A site that mixes greasy side chains with charges of both signs poses an awkward problem: a binder has to cover the nonpolar surface without stranding a charge away from water or a partner. The site here lay on the SH2 domain of human signal transducer and activator of transcription 5A, and the binder was an antibody Fv. All structures and effects on binding were computed, from a prediction model's judgment of the interface, and none was measured.

Target: WNDGAILGFVNKQQAHDLLINKPDGTFLLRFSDSEIGGITIAWKFDSPERNLWNLKPFTTRDFSIRSLADRLGDLSYLIYVFPDRPKDEVFSKYYTPV

Starting Fv: VH: QVQLVQSGAEVKKPGASVKVSCKASGYDFDLSDINWMRQAPGQGLEWMGWIDAGDGEKKYADKFQGRVTFTLDTSISTAYMELSRLRSDDTAVYYCARIIIGRHYYLDYWGQGTLVTVSS VL: DVVMTQSPLSLPVTLGQPASISCRSSQSLLYKNSYNSLHWYLQKPGQSPQLLIYKSSNRASGVPDRFSGSGSGTDFTLKISRVEAEDVGVYYCMQMLQLPYTFGQGTKLEIK

Folding the sequences together gives this model.
Amino acid sequence: WNDGAILGFVNKQQAHDLLINKPDGTFLLRFSDSEIGGITIAWKFDSPERNLWNLKPFTTRDFSIRSLADRLGDLSYLIYVFPDRPKDEVFSKYYTPV
Amino acid sequence: QVQLVQSGAEVKKPGASVKVSCKASGYDFDLSDINWMRQAPGQGLEWMGWIDAGDGEKKYADKFQGRVTFTLDTSISTAYMELSRLRSDDTAVYYCARIIIGRHYYLDYWGQGTLVTVSS
Amino acid sequence: DVVMTQSPLSLPVTLGQPASISCRSSQSLLYKNSYNSLHWYLQKPGQSPQLLIYKSSNRASGVPDRFSGSGSGTDFTLKISRVEAEDVGVYYCMQMLQLPYTFGQGTKLEIK
């Protein structure tokens, strides 16, 4: 939300509809449907068991902005922040310095 | 090094339940699907289902629906499989194995197996 | 359910000789014209299964290059160019295209 990176009030079905036609590795951040105060990572990854498209929610209660950014940076298969911004363009300013 | 370490062998009577643990180390547990398989003595492998360690989503094979429950304790990177109303034909070695979400879709590491024996 | 049929079920081989294991599926395992969702596992005596070949033809990390996989659609083959003593065990093919995921019956490789 600080940089428009969290869509907030997008539910699971709305996230699916936004991501289904995007390249693999496109993701968004939304509020968790199942966990109060949680942030869910929804992303596009096409695999056999999820025939239409894969949405793998990823939630944690313990993220700080730095911890969230570092975790997103470590997930190399997350490539684009919805709708099409490179992940590092949006989040690299929050990464823990090496 | 990635490891999946399972709980020890169990002997149960028919009608009881068993809960097998699978503790992960050497990687980020939240990024994995944990799959469960079993192998009856002298038989082949049978898939039981999976649980997503990231959000708790799960699928059970229809054969086990209603008798099997998958759970997680993410604070200790551990998945559990509980099988209820045990019968003698549930005697098997039970395995956990992982998939890394968003990187591949195959089972790359397996636990060492847990023998569950159901006998009167 | 997708039925996976392996042959032979028993495979005695002389050390240093080639071996070949067939796996056939009741339906095509080709996913979106991209790859075959067919994987090979080796279960050595007294051990859990270990990944050998993924997506029909790719060797897993640490697997010797004497192992190769081939095939597409419904017919797949695992080959060992020169069998060594450490290759003894039961070989399984597994499909992960369609629930429930299913395994072949296993092929027991033995040194004769």
């Amino acid at each position: 939300w600080n940089d428009g990176a969290i869509l907030g009030f997008v539910n699971k079905q709305q996230a699916h509809d936004l991501l289904i036609n995007k390249p693999d590795g496109t993701f968004l951040l939304r509020f968790s449907d199942s966990e109060i105060g949680g942030i869910t990572i929804a992303w596009k990854f096409d695999s056999p068991e999820r025939n239409l498209w894969n949405l793998k929610p990823f939630t944690t209660r313990d993220f700080s902005i730095r911890s969230l950014a570092d975790r997103l940076g470590d997930l190399s298969y997350l490539i684009y922040v919805f709708p099409d911004r490179p992940k590092d363009e949006v989040f690299s300013k929050y990464y823990t310095p090496v | 090094q990635v490891q999946l370490v399972q709980s020890g062998a169990e002997v149960k009577k028919p009608g009881a339940s068993v809960k097998v643990s699978c503790k992960a180390s050497g990687y980020d547990f939240d990024l994995s699907d944990i799959n469960w398989m079993r192998q009856a003595p002298g038989q082949g492998l049978e898939w039981m289902g999976w649980i997503d360690a990231g959000d708790g989503e799960k699928k059970y094979a229809d054969k086990f629906q209603g008798r099997v429950t998958f759970t997680l304790d993410t604070s200790i990177s551990t998945a559990y499989m509980e099988l209820s109303r045990l019968r003698s034909d549930d005697t098997a070695v039970y395995y956990c194995a992982r998939i890394i979400i968003g990187r591949h879709y195959y089972l790359d590491y397996w636990g060492q197996g847990t023998l569950v024996t159901v006998s009167s | 359910d997708v039925v996976m049929t392996q042959s032979p079920l028993s495979l005695p081989v002389t050390l240093g000789q080639p071996a070949s294991i067939s796996c056939r599926s009741s339906q095509s395992l080709l996913y979106k014209n991209s790859y075959n969702s067919l994987h090979w596992y080796l279960q050595k005596p007294g051990q859990s299964p270990q990944l050998l070949i993924y997506k029909s033809s790719n060797r897993a990390s640490g697997v010797p290059d004497r192992f190769s996989g081939s095939g597409s659609g419904t017919d797949f083959t695992l080959k060992i160019s020169r069998v060594e003593a450490e290759d003894v065990g039961v070989y399984y093919c597994m499909q992960m295209l369609q629930l429930p995921y299913t395994f072949g019956q296993g092929t027991k490789l033995e040194i004769k």

Numbering runs sequentially along each chain, without an antibody scheme. Binder residues are marked heavy or light, and the parent sequence is the best design up to that point.

## Design 1: H2 and L1

Heavy D55F + light Y31S + light S37I was expected to be a weaker binder than the start. An acid and a small hydroxyl became hydrophobic, while CDR-L1 lost a ring. Neither Fv could be placed reliably on the target, so there were no contacts to explain the difference.

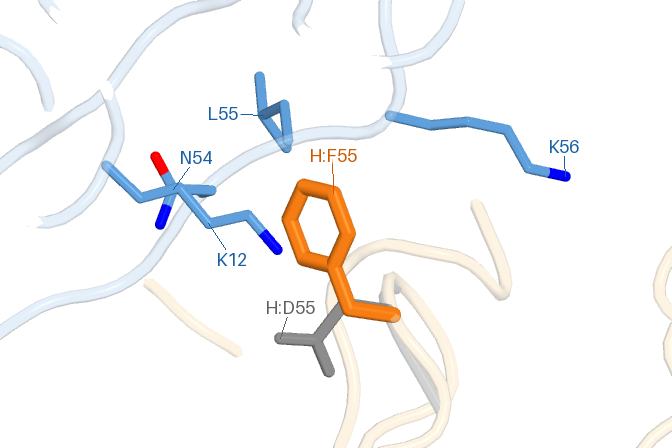
Heavy D55F near target Lys12, Asn54, Leu55 and Lys56, with the old binder laid onto the new pose (old side chain gray, new orange, target blue). These views use one predicted model apiece and draw its polar contacts as dashes; some don't hold up in repeat predictions, and the text doesn't count them.

## Design 2: three ring replacements

For heavy W50Q + heavy H104L + light Y31N, the predicted effect was negative. Removing the rings may have cost useful packing surface, but the binding mode remained uncertain.

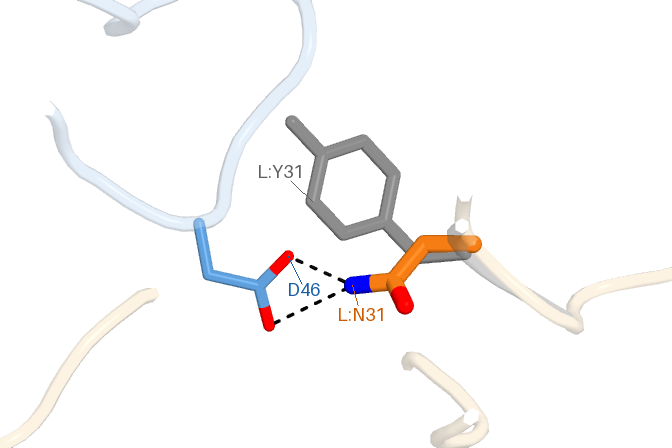
Light Y31N beside target Asp46, with the old binder superposed on the new pose.

## Design 3: H3 and L3

Heavy I101P + heavy G102R + light L97Y was expected to hurt. Introducing proline and removing glycine both restrict a backbone, which may have reshaped CDR-H3. Without a dependable complex this was only a guess, and the start remained the parent sequence.

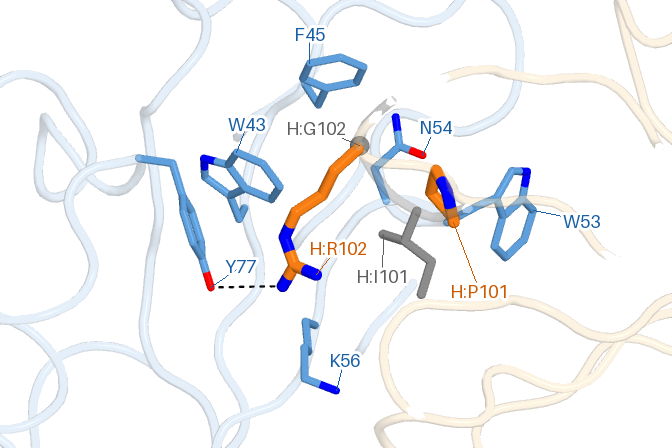
Heavy I101P and G102R near target Trp43, Phe45, Trp53 and Tyr77, with the old binder superposed on the new pose.

## Design 4: the H1 aspartates

With heavy D30E + heavy D33L, the modelled interface improved, and the Fv took up a credible position. Heavy Glu30 formed a salt bridge with target Arg71, on a helix, while heavy Leu33 lay against target Trp53, on a strand.

Glutamate reaches one methylene farther than aspartate, and leucine can cover an indole without the cost of burying a charge. Either could have mattered. Both were carried into the new parent sequence.

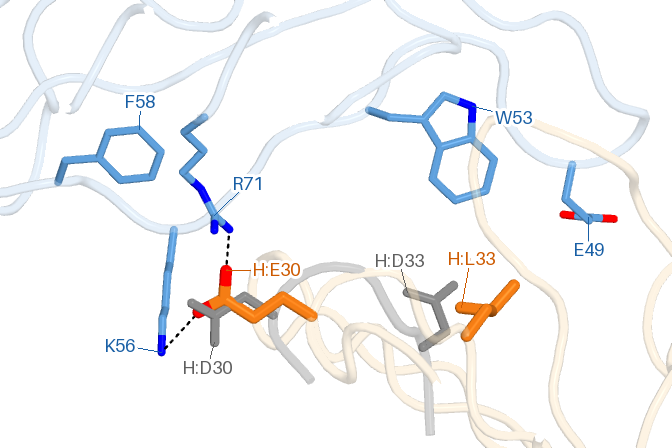
Heavy D30E and D33L with target Glu49, Trp53, Lys56 and Arg71.

## Design 5: charges in H2 and H3

Heavy D55E + heavy G102R was expected to weaken binding. In the parent sequence, heavy Asp55 paired with target Arg50 and rested against Asn54, while heavy Gly102 skimmed target Trp43, Phe45 and Tyr77. The variant had no reliable placement. Arginine may have been too bulky beside those rings, though the longer acid could also have contributed.

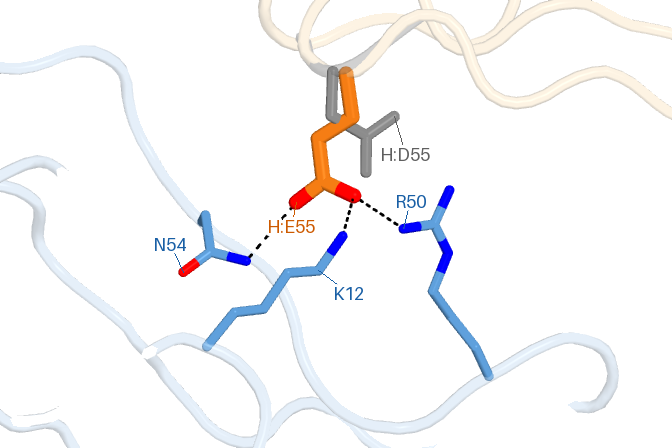
Heavy D55E near target Lys12, Arg50 and Asn54, with the old binder superposed on the new pose.

## Design 6: three tyrosines

The modelled interface deteriorated with heavy Y105Q + light Y31F + light Y35V. Light Tyr31 had lain along the target's Asp46–Pro48 loop, hydrogen bonding to Asp46 and the Ser47 backbone. Heavy Tyr105 had covered target Ser47 and Pro48, and light Tyr35 had grazed that proline. The complex became uncertain, plausibly because the substitutions removed both ring surface and hydroxyl groups from around one loop.

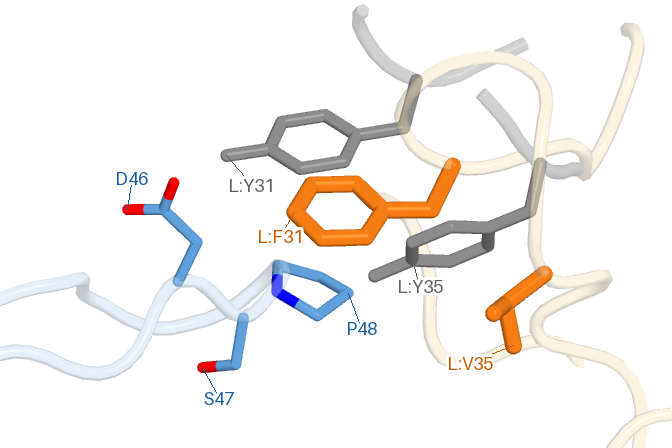
Light Y31F and Y35V beside target Asp46, Ser47 and Pro48.

## Design 7: two bases and a leucine

Heavy R103L + light K32Y + light L97F was expected to be a much weaker binder. Light Lys32 had made a salt bridge with target Asp46, which tyrosine cannot reproduce. Light Leu97 had sat against target Pro48, and heavy Arg103 had only brushed target Phe45. No trustworthy complex remained. The lost charge pair was a likely contributor, but was not tested alone.

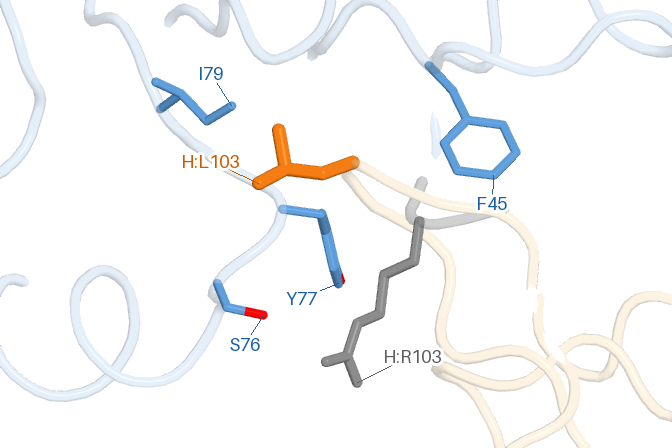
Heavy R103L among target Phe45, Ser76, Tyr77 and Ile79.

## Design 8: similar side chains in H3

Heavy I101V + heavy R103K left predicted binding about the same. Heavy Val101 kept isoleucine's contacts with target Trp43 and Trp53, and its backbone hydrogen bonded to target Tyr77. Heavy Lys103 leaned on Tyr77, whereas arginine had just reached target Phe45. Heavy Ile100 also met Tyr77, and heavy Leu31 met target Leu55. These added contacts brought no clear benefit, and the parent sequence stayed.

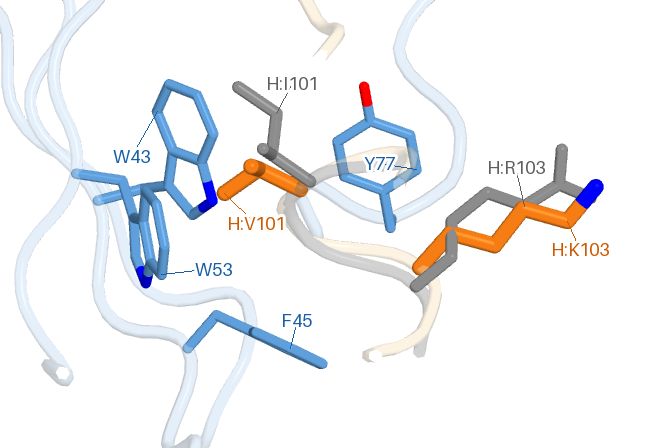
Heavy I101V and R103K with target Trp43, Phe45, Trp53 and Tyr77.

## Design 9: H2, L1 and L3

The predicted effect of heavy W50E + light K32H + light Y101N was strongly negative, and the Fv lost its defined position. Heavy Trp50 and light Tyr101 had made only glancing contact with target Arg50 and Glu49, respectively. Light Lys32 had paired with target Asp46, and a shorter, mostly neutral histidine was probably a poor stand-in. The new heavy Glu50 may also have been repelled by target Glu49.

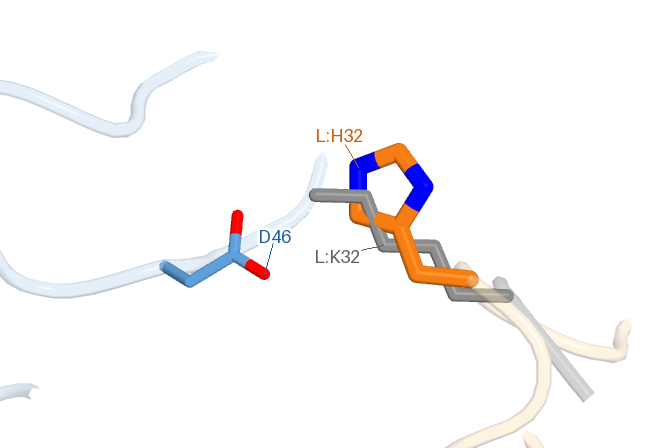
Light K32H beside target Asp46.

## Design 10: along H3

Heavy I100L + heavy R103K + heavy H104D was expected to help, and became the parent sequence. Heavy Leu100 reached target Tyr77, where isoleucine had lacked a consistent partner, and heavy Lys103 settled against the same ring. Heavy Asp104, like histidine, only grazed target Phe45. Elsewhere, heavy Leu31 gained target Leu55, and heavy Tyr105 gained target Glu49 as light Leu99 lost it.

Leucine and the aliphatic stem of lysine both suit an aromatic face. However, design 8 made similar contacts to no advantage, so these alone did not explain the gain.

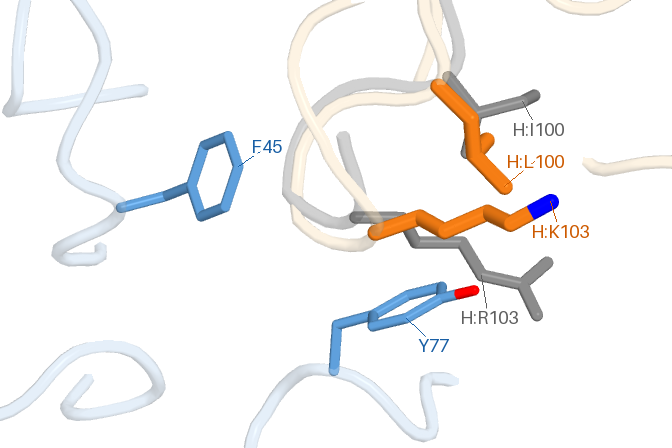
Heavy I100L and R103K with target Phe45 and Tyr77.

## Design 11: valines in H1 and H3

With heavy L31V + heavy I101V, the predicted effect was about neutral. Heavy Leu31 had pressed against target Leu55 and Leu75, whereas valine merely brushed them and Trp43. Heavy Val101 held target Trp43 and Trp53 but lost Phe45. New contacts may have compensated: heavy Trp50, heavy Tyr105 and light Leu99 met target Arg50, Trp53 and Glu49, respectively. The parent sequence was unchanged.

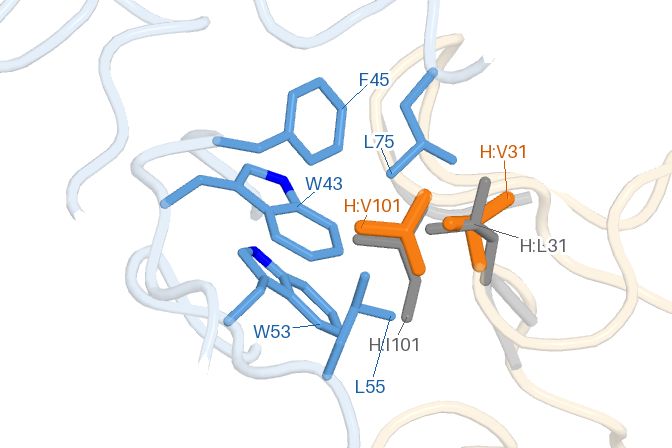
Heavy L31V and I101V with target Trp43, Phe45, Trp53, Leu55 and Leu75.

## Design 12: larger residues in H2 and L1

Heavy G54T + light Y31W was expected to be a weaker binder. Heavy Thr54 kept glycine's main-chain hydrogen bond with target Lys56 and added contact with Leu55. Light Trp31 still covered the target's Asp46–Pro48 loop, but without tyrosine's hydrogen bonds, suggesting that ring surface alone was insufficient there.

Heavy Leu33 and Leu100 also came away from target Trp53 and Tyr77, although heavy Glu30 gained a salt bridge with target Lys56.

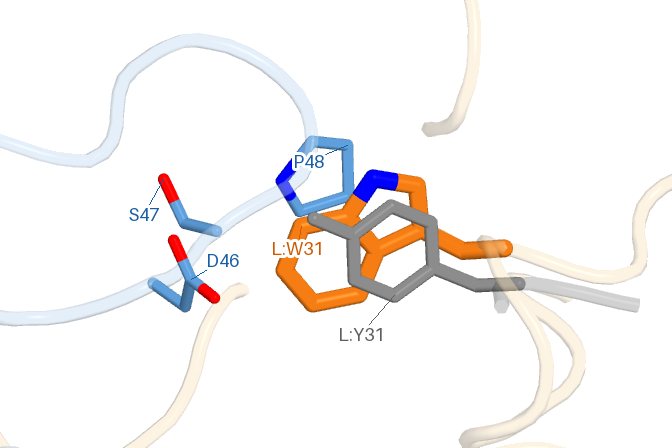
Light Y31W against target Asp46, Ser47 and Pro48.

## Design 13: three leucines

The modelled interface improved with heavy L31V + heavy L107I + light L97M, and all three were carried forward. Heavy Val31 kept target Leu75 but lost Leu55, light Met97 touched target Pro48 more lightly than leucine had, and heavy position 107 had no persistent target contact in either form.

The new contacts lay elsewhere: heavy Tyr105 reached target Trp53, and light Tyr101 hydrogen bonded to target Glu49. Heavy Asp55 meanwhile lost its salt bridge with target Arg50. The loops may have resettled, since the substituted residues' own contacts did not explain the result.

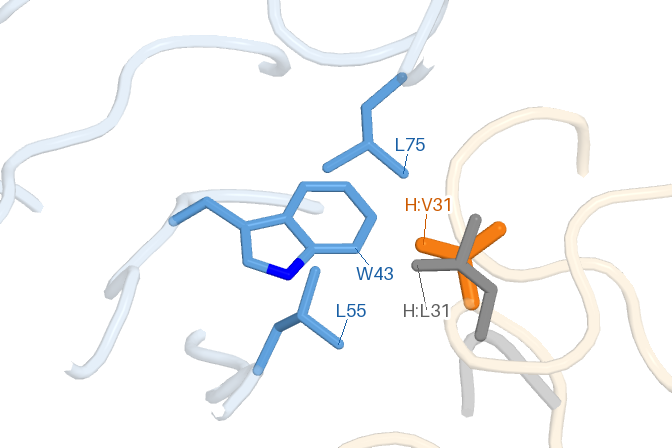
Heavy L31V near target Trp43, Leu55 and Leu75.

## Design 14: H1 and H3

Heavy E30A + heavy I101P + heavy G102R was expected to hurt badly. Heavy Ala30 gave up the salt bridge with target Arg71, and heavy Pro101 retained target Phe45 and Trp53 but lost Trp43. Heavy Arg102 lay against target Tyr77, apparently displacing heavy Leu100 and Lys103. New contacts, including heavy Val31 with target Tyr77 and heavy Asp55 with target Arg50, did not make up the difference.

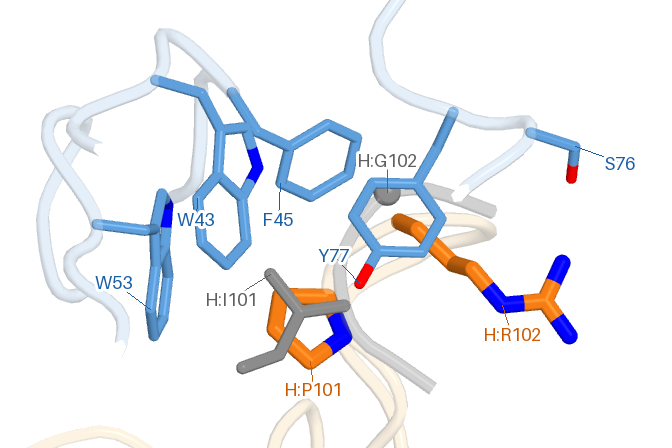
Heavy I101P and G102R among target Trp43, Phe45, Trp53 and Tyr77.

## Design 15: H1 and the H2 acids

For heavy L33Y + heavy D52Q + heavy E57D, the predicted effect was sharply negative, leaving no dependable binding mode. Heavy Asp52 and Glu57 had both formed salt bridges with target Arg50; one was now neutral and the other shorter. Tyrosine may also have crowded the spot where heavy Leu33 met target Trp53. These effects could not be separated.

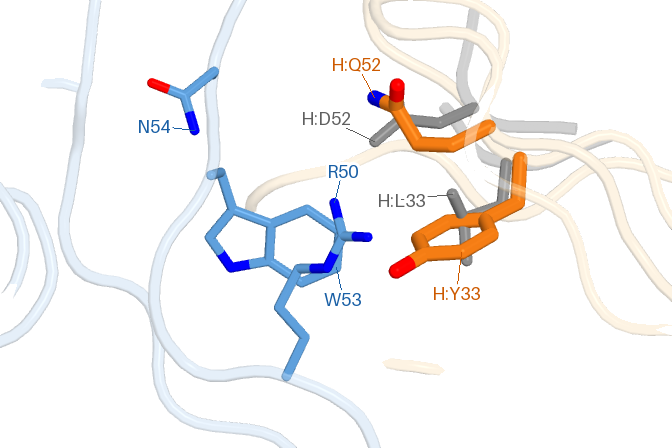
Heavy L33Y and D52Q with target Arg50, Trp53 and Asn54.

## Design 16: H3, L1 and L3

The modelled interface deteriorated greatly with heavy Y105W + light Y31V + light M97L, and the Fv's placement became uncertain. Heavy Tyr105 had fitted against target Ser47, Pro48, Glu49 and Trp53, where an indole may have been too large. Valine could not supply light Tyr31's side-chain hydrogen bonding. Light Leu97 seemed the least likely cause, having sat against target Pro48 in earlier parent sequences.

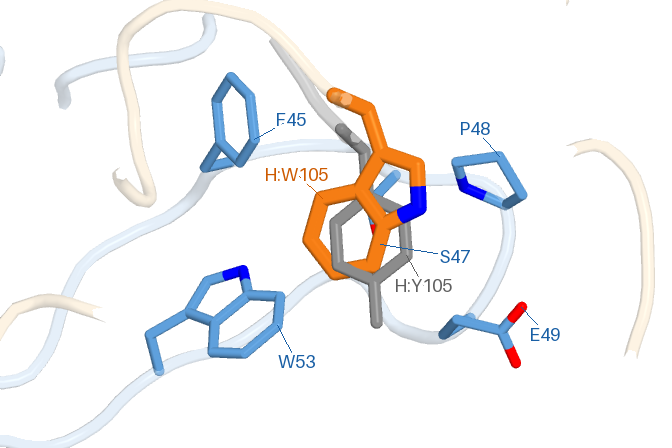
Heavy Y105W among target Phe45, Ser47, Pro48, Glu49 and Trp53.

## Design 17: a light-chain pair

Light Y31Q + light M97F was expected to be a far weaker binder, and gave no reliable complex. Glutamine can hydrogen bond, but lacks the flat ring that light Tyr31 had laid along target Asp46, Ser47 and Pro48. A rigid phenylalanine may also have fitted poorly where light Met97 had skimmed that proline.

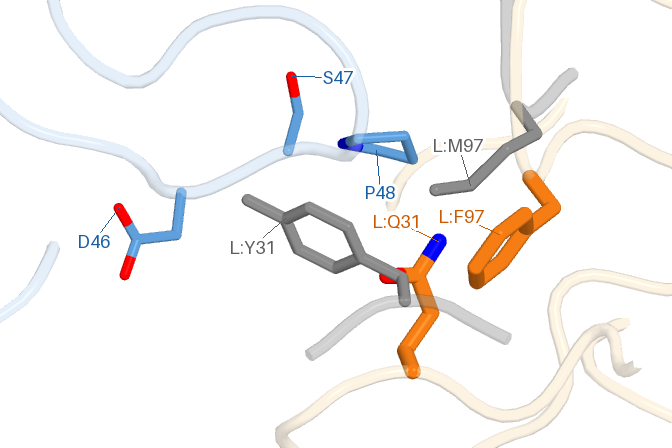
Light Y31Q and M97F beside target Asp46, Ser47 and Pro48.

## Design 18: two tyrosines and an isoleucine

Heavy K59Y + light S37Y + light M97I was expected to hurt. Light Tyr37 and Ile97 both engaged target Pro48 more fully than their predecessors, while heavy Tyr59 lost lysine's faint contact with target Glu49. Heavy Tyr105 came off Pro48 and Glu49, and heavy Trp50 also left Glu49.

The added bulk may have displaced existing partners of that loop, outweighing the new contacts of heavy Glu30 with target Lys56 and heavy Val31 with target Trp43.

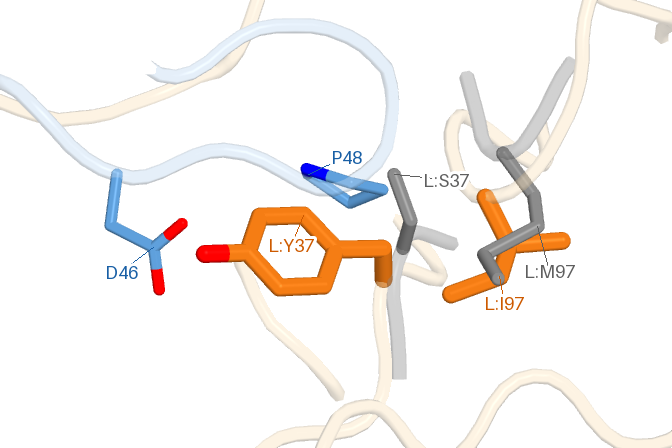
Light S37Y and M97I near target Asp46 and Pro48.

## Design 19: position 101 in each chain

The predicted effect of heavy I101P + light Y101A was strongly negative. Heavy Pro101 kept target Trp53 but lost Trp43 and Phe45, and light Ala101 lost the hydrogen bond to target Glu49. Heavy Trp50, Asp55 and Glu57 also let go of target Glu49, Asn54 and Arg50, respectively. Salt bridges appeared from heavy Glu30 to target Lys56 and heavy Asp55 to target Arg50, but apparently could not offset these losses.

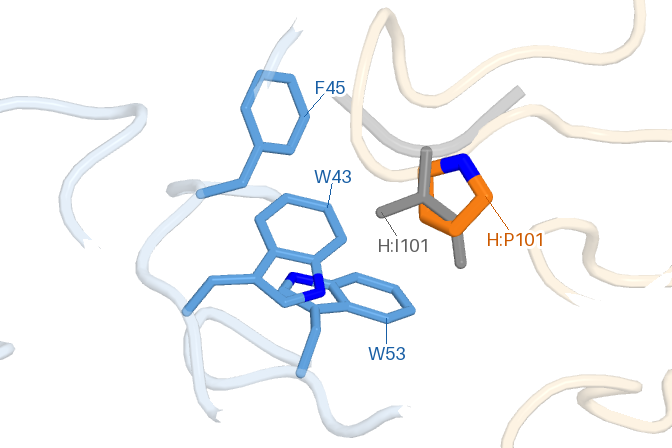
Heavy I101P with target Trp43, Phe45 and Trp53.

## The resulting Fv

Design 13 was the best overall. It carried heavy D30E + L31V + D33L + I100L + R103K + H104D + L107I and light L97M. It was expected to be a much stronger binder than the start, although confidence in its modelled interface was only moderate.

Final Fv: VH: QVQLVQSGAEVKKPGASVKVSCKASGYDFEVSLINWMRQAPGQGLEWMGWIDAGDGEKKYADKFQGRVTFTLDTSISTAYMELSRLRSDDTAVYYCARILIGKDYYIDYWGQGTLVTVSS VL: DVVMTQSPLSLPVTLGQPASISCRSSQSLLYKNSYNSLHWYLQKPGQSPQLLIYKSSNRASGVPDRFSGSGSGTDFTLKISRVEAEDVGVYYCMQMMQLPYTFGQGTKLEIK

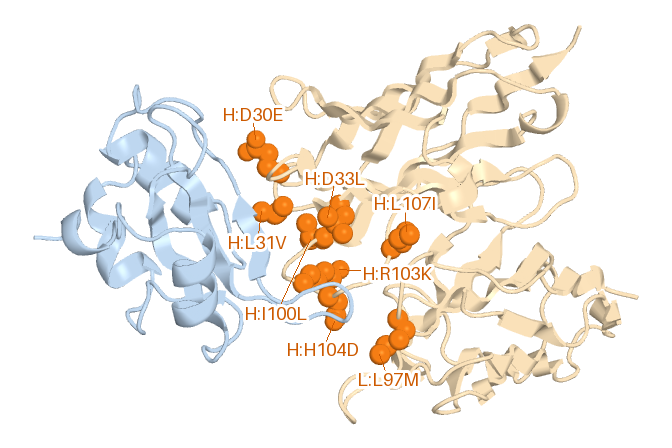
The final complex, with the target pale blue, the binder pale orange and side chains that differ from the start as orange spheres.

## What the predictions favored

Over the target's hydrophobic surface, the predictions favored aliphatic side chains: heavy Ile101 against Trp43, Phe45 and Trp53, heavy Leu33 against Trp53, heavy Val31 against Leu75, and heavy Leu100 and Lys103 against Tyr77. Valine appeared tolerable at heavy 101.

Around that surface they favored complementary charges. Heavy Asp28 and Glu30 paired with target Arg71, heavy Asp52 and Glu57 with target Arg50, and light Lys32 with target Asp46. Heavy Gly54 added a main-chain hydrogen bond with target Lys56. Along the target's Asp46–Glu49 loop they favored tyrosines, with heavy Tyr105 supplying packing, light Tyr101 hydrogen bonding, and light Tyr31 both.

Every design that replaced light Tyr31 or Lys32, put proline at heavy 101 or arginine at heavy 102, or placed an aromatic ring at light 97 was predicted to bind less well. Those substitutions always came with others, so each remained a suspect only. On balance, the predictions favored avoiding them and making modest changes that preserved the tyrosines and charge pairs along the target's loop.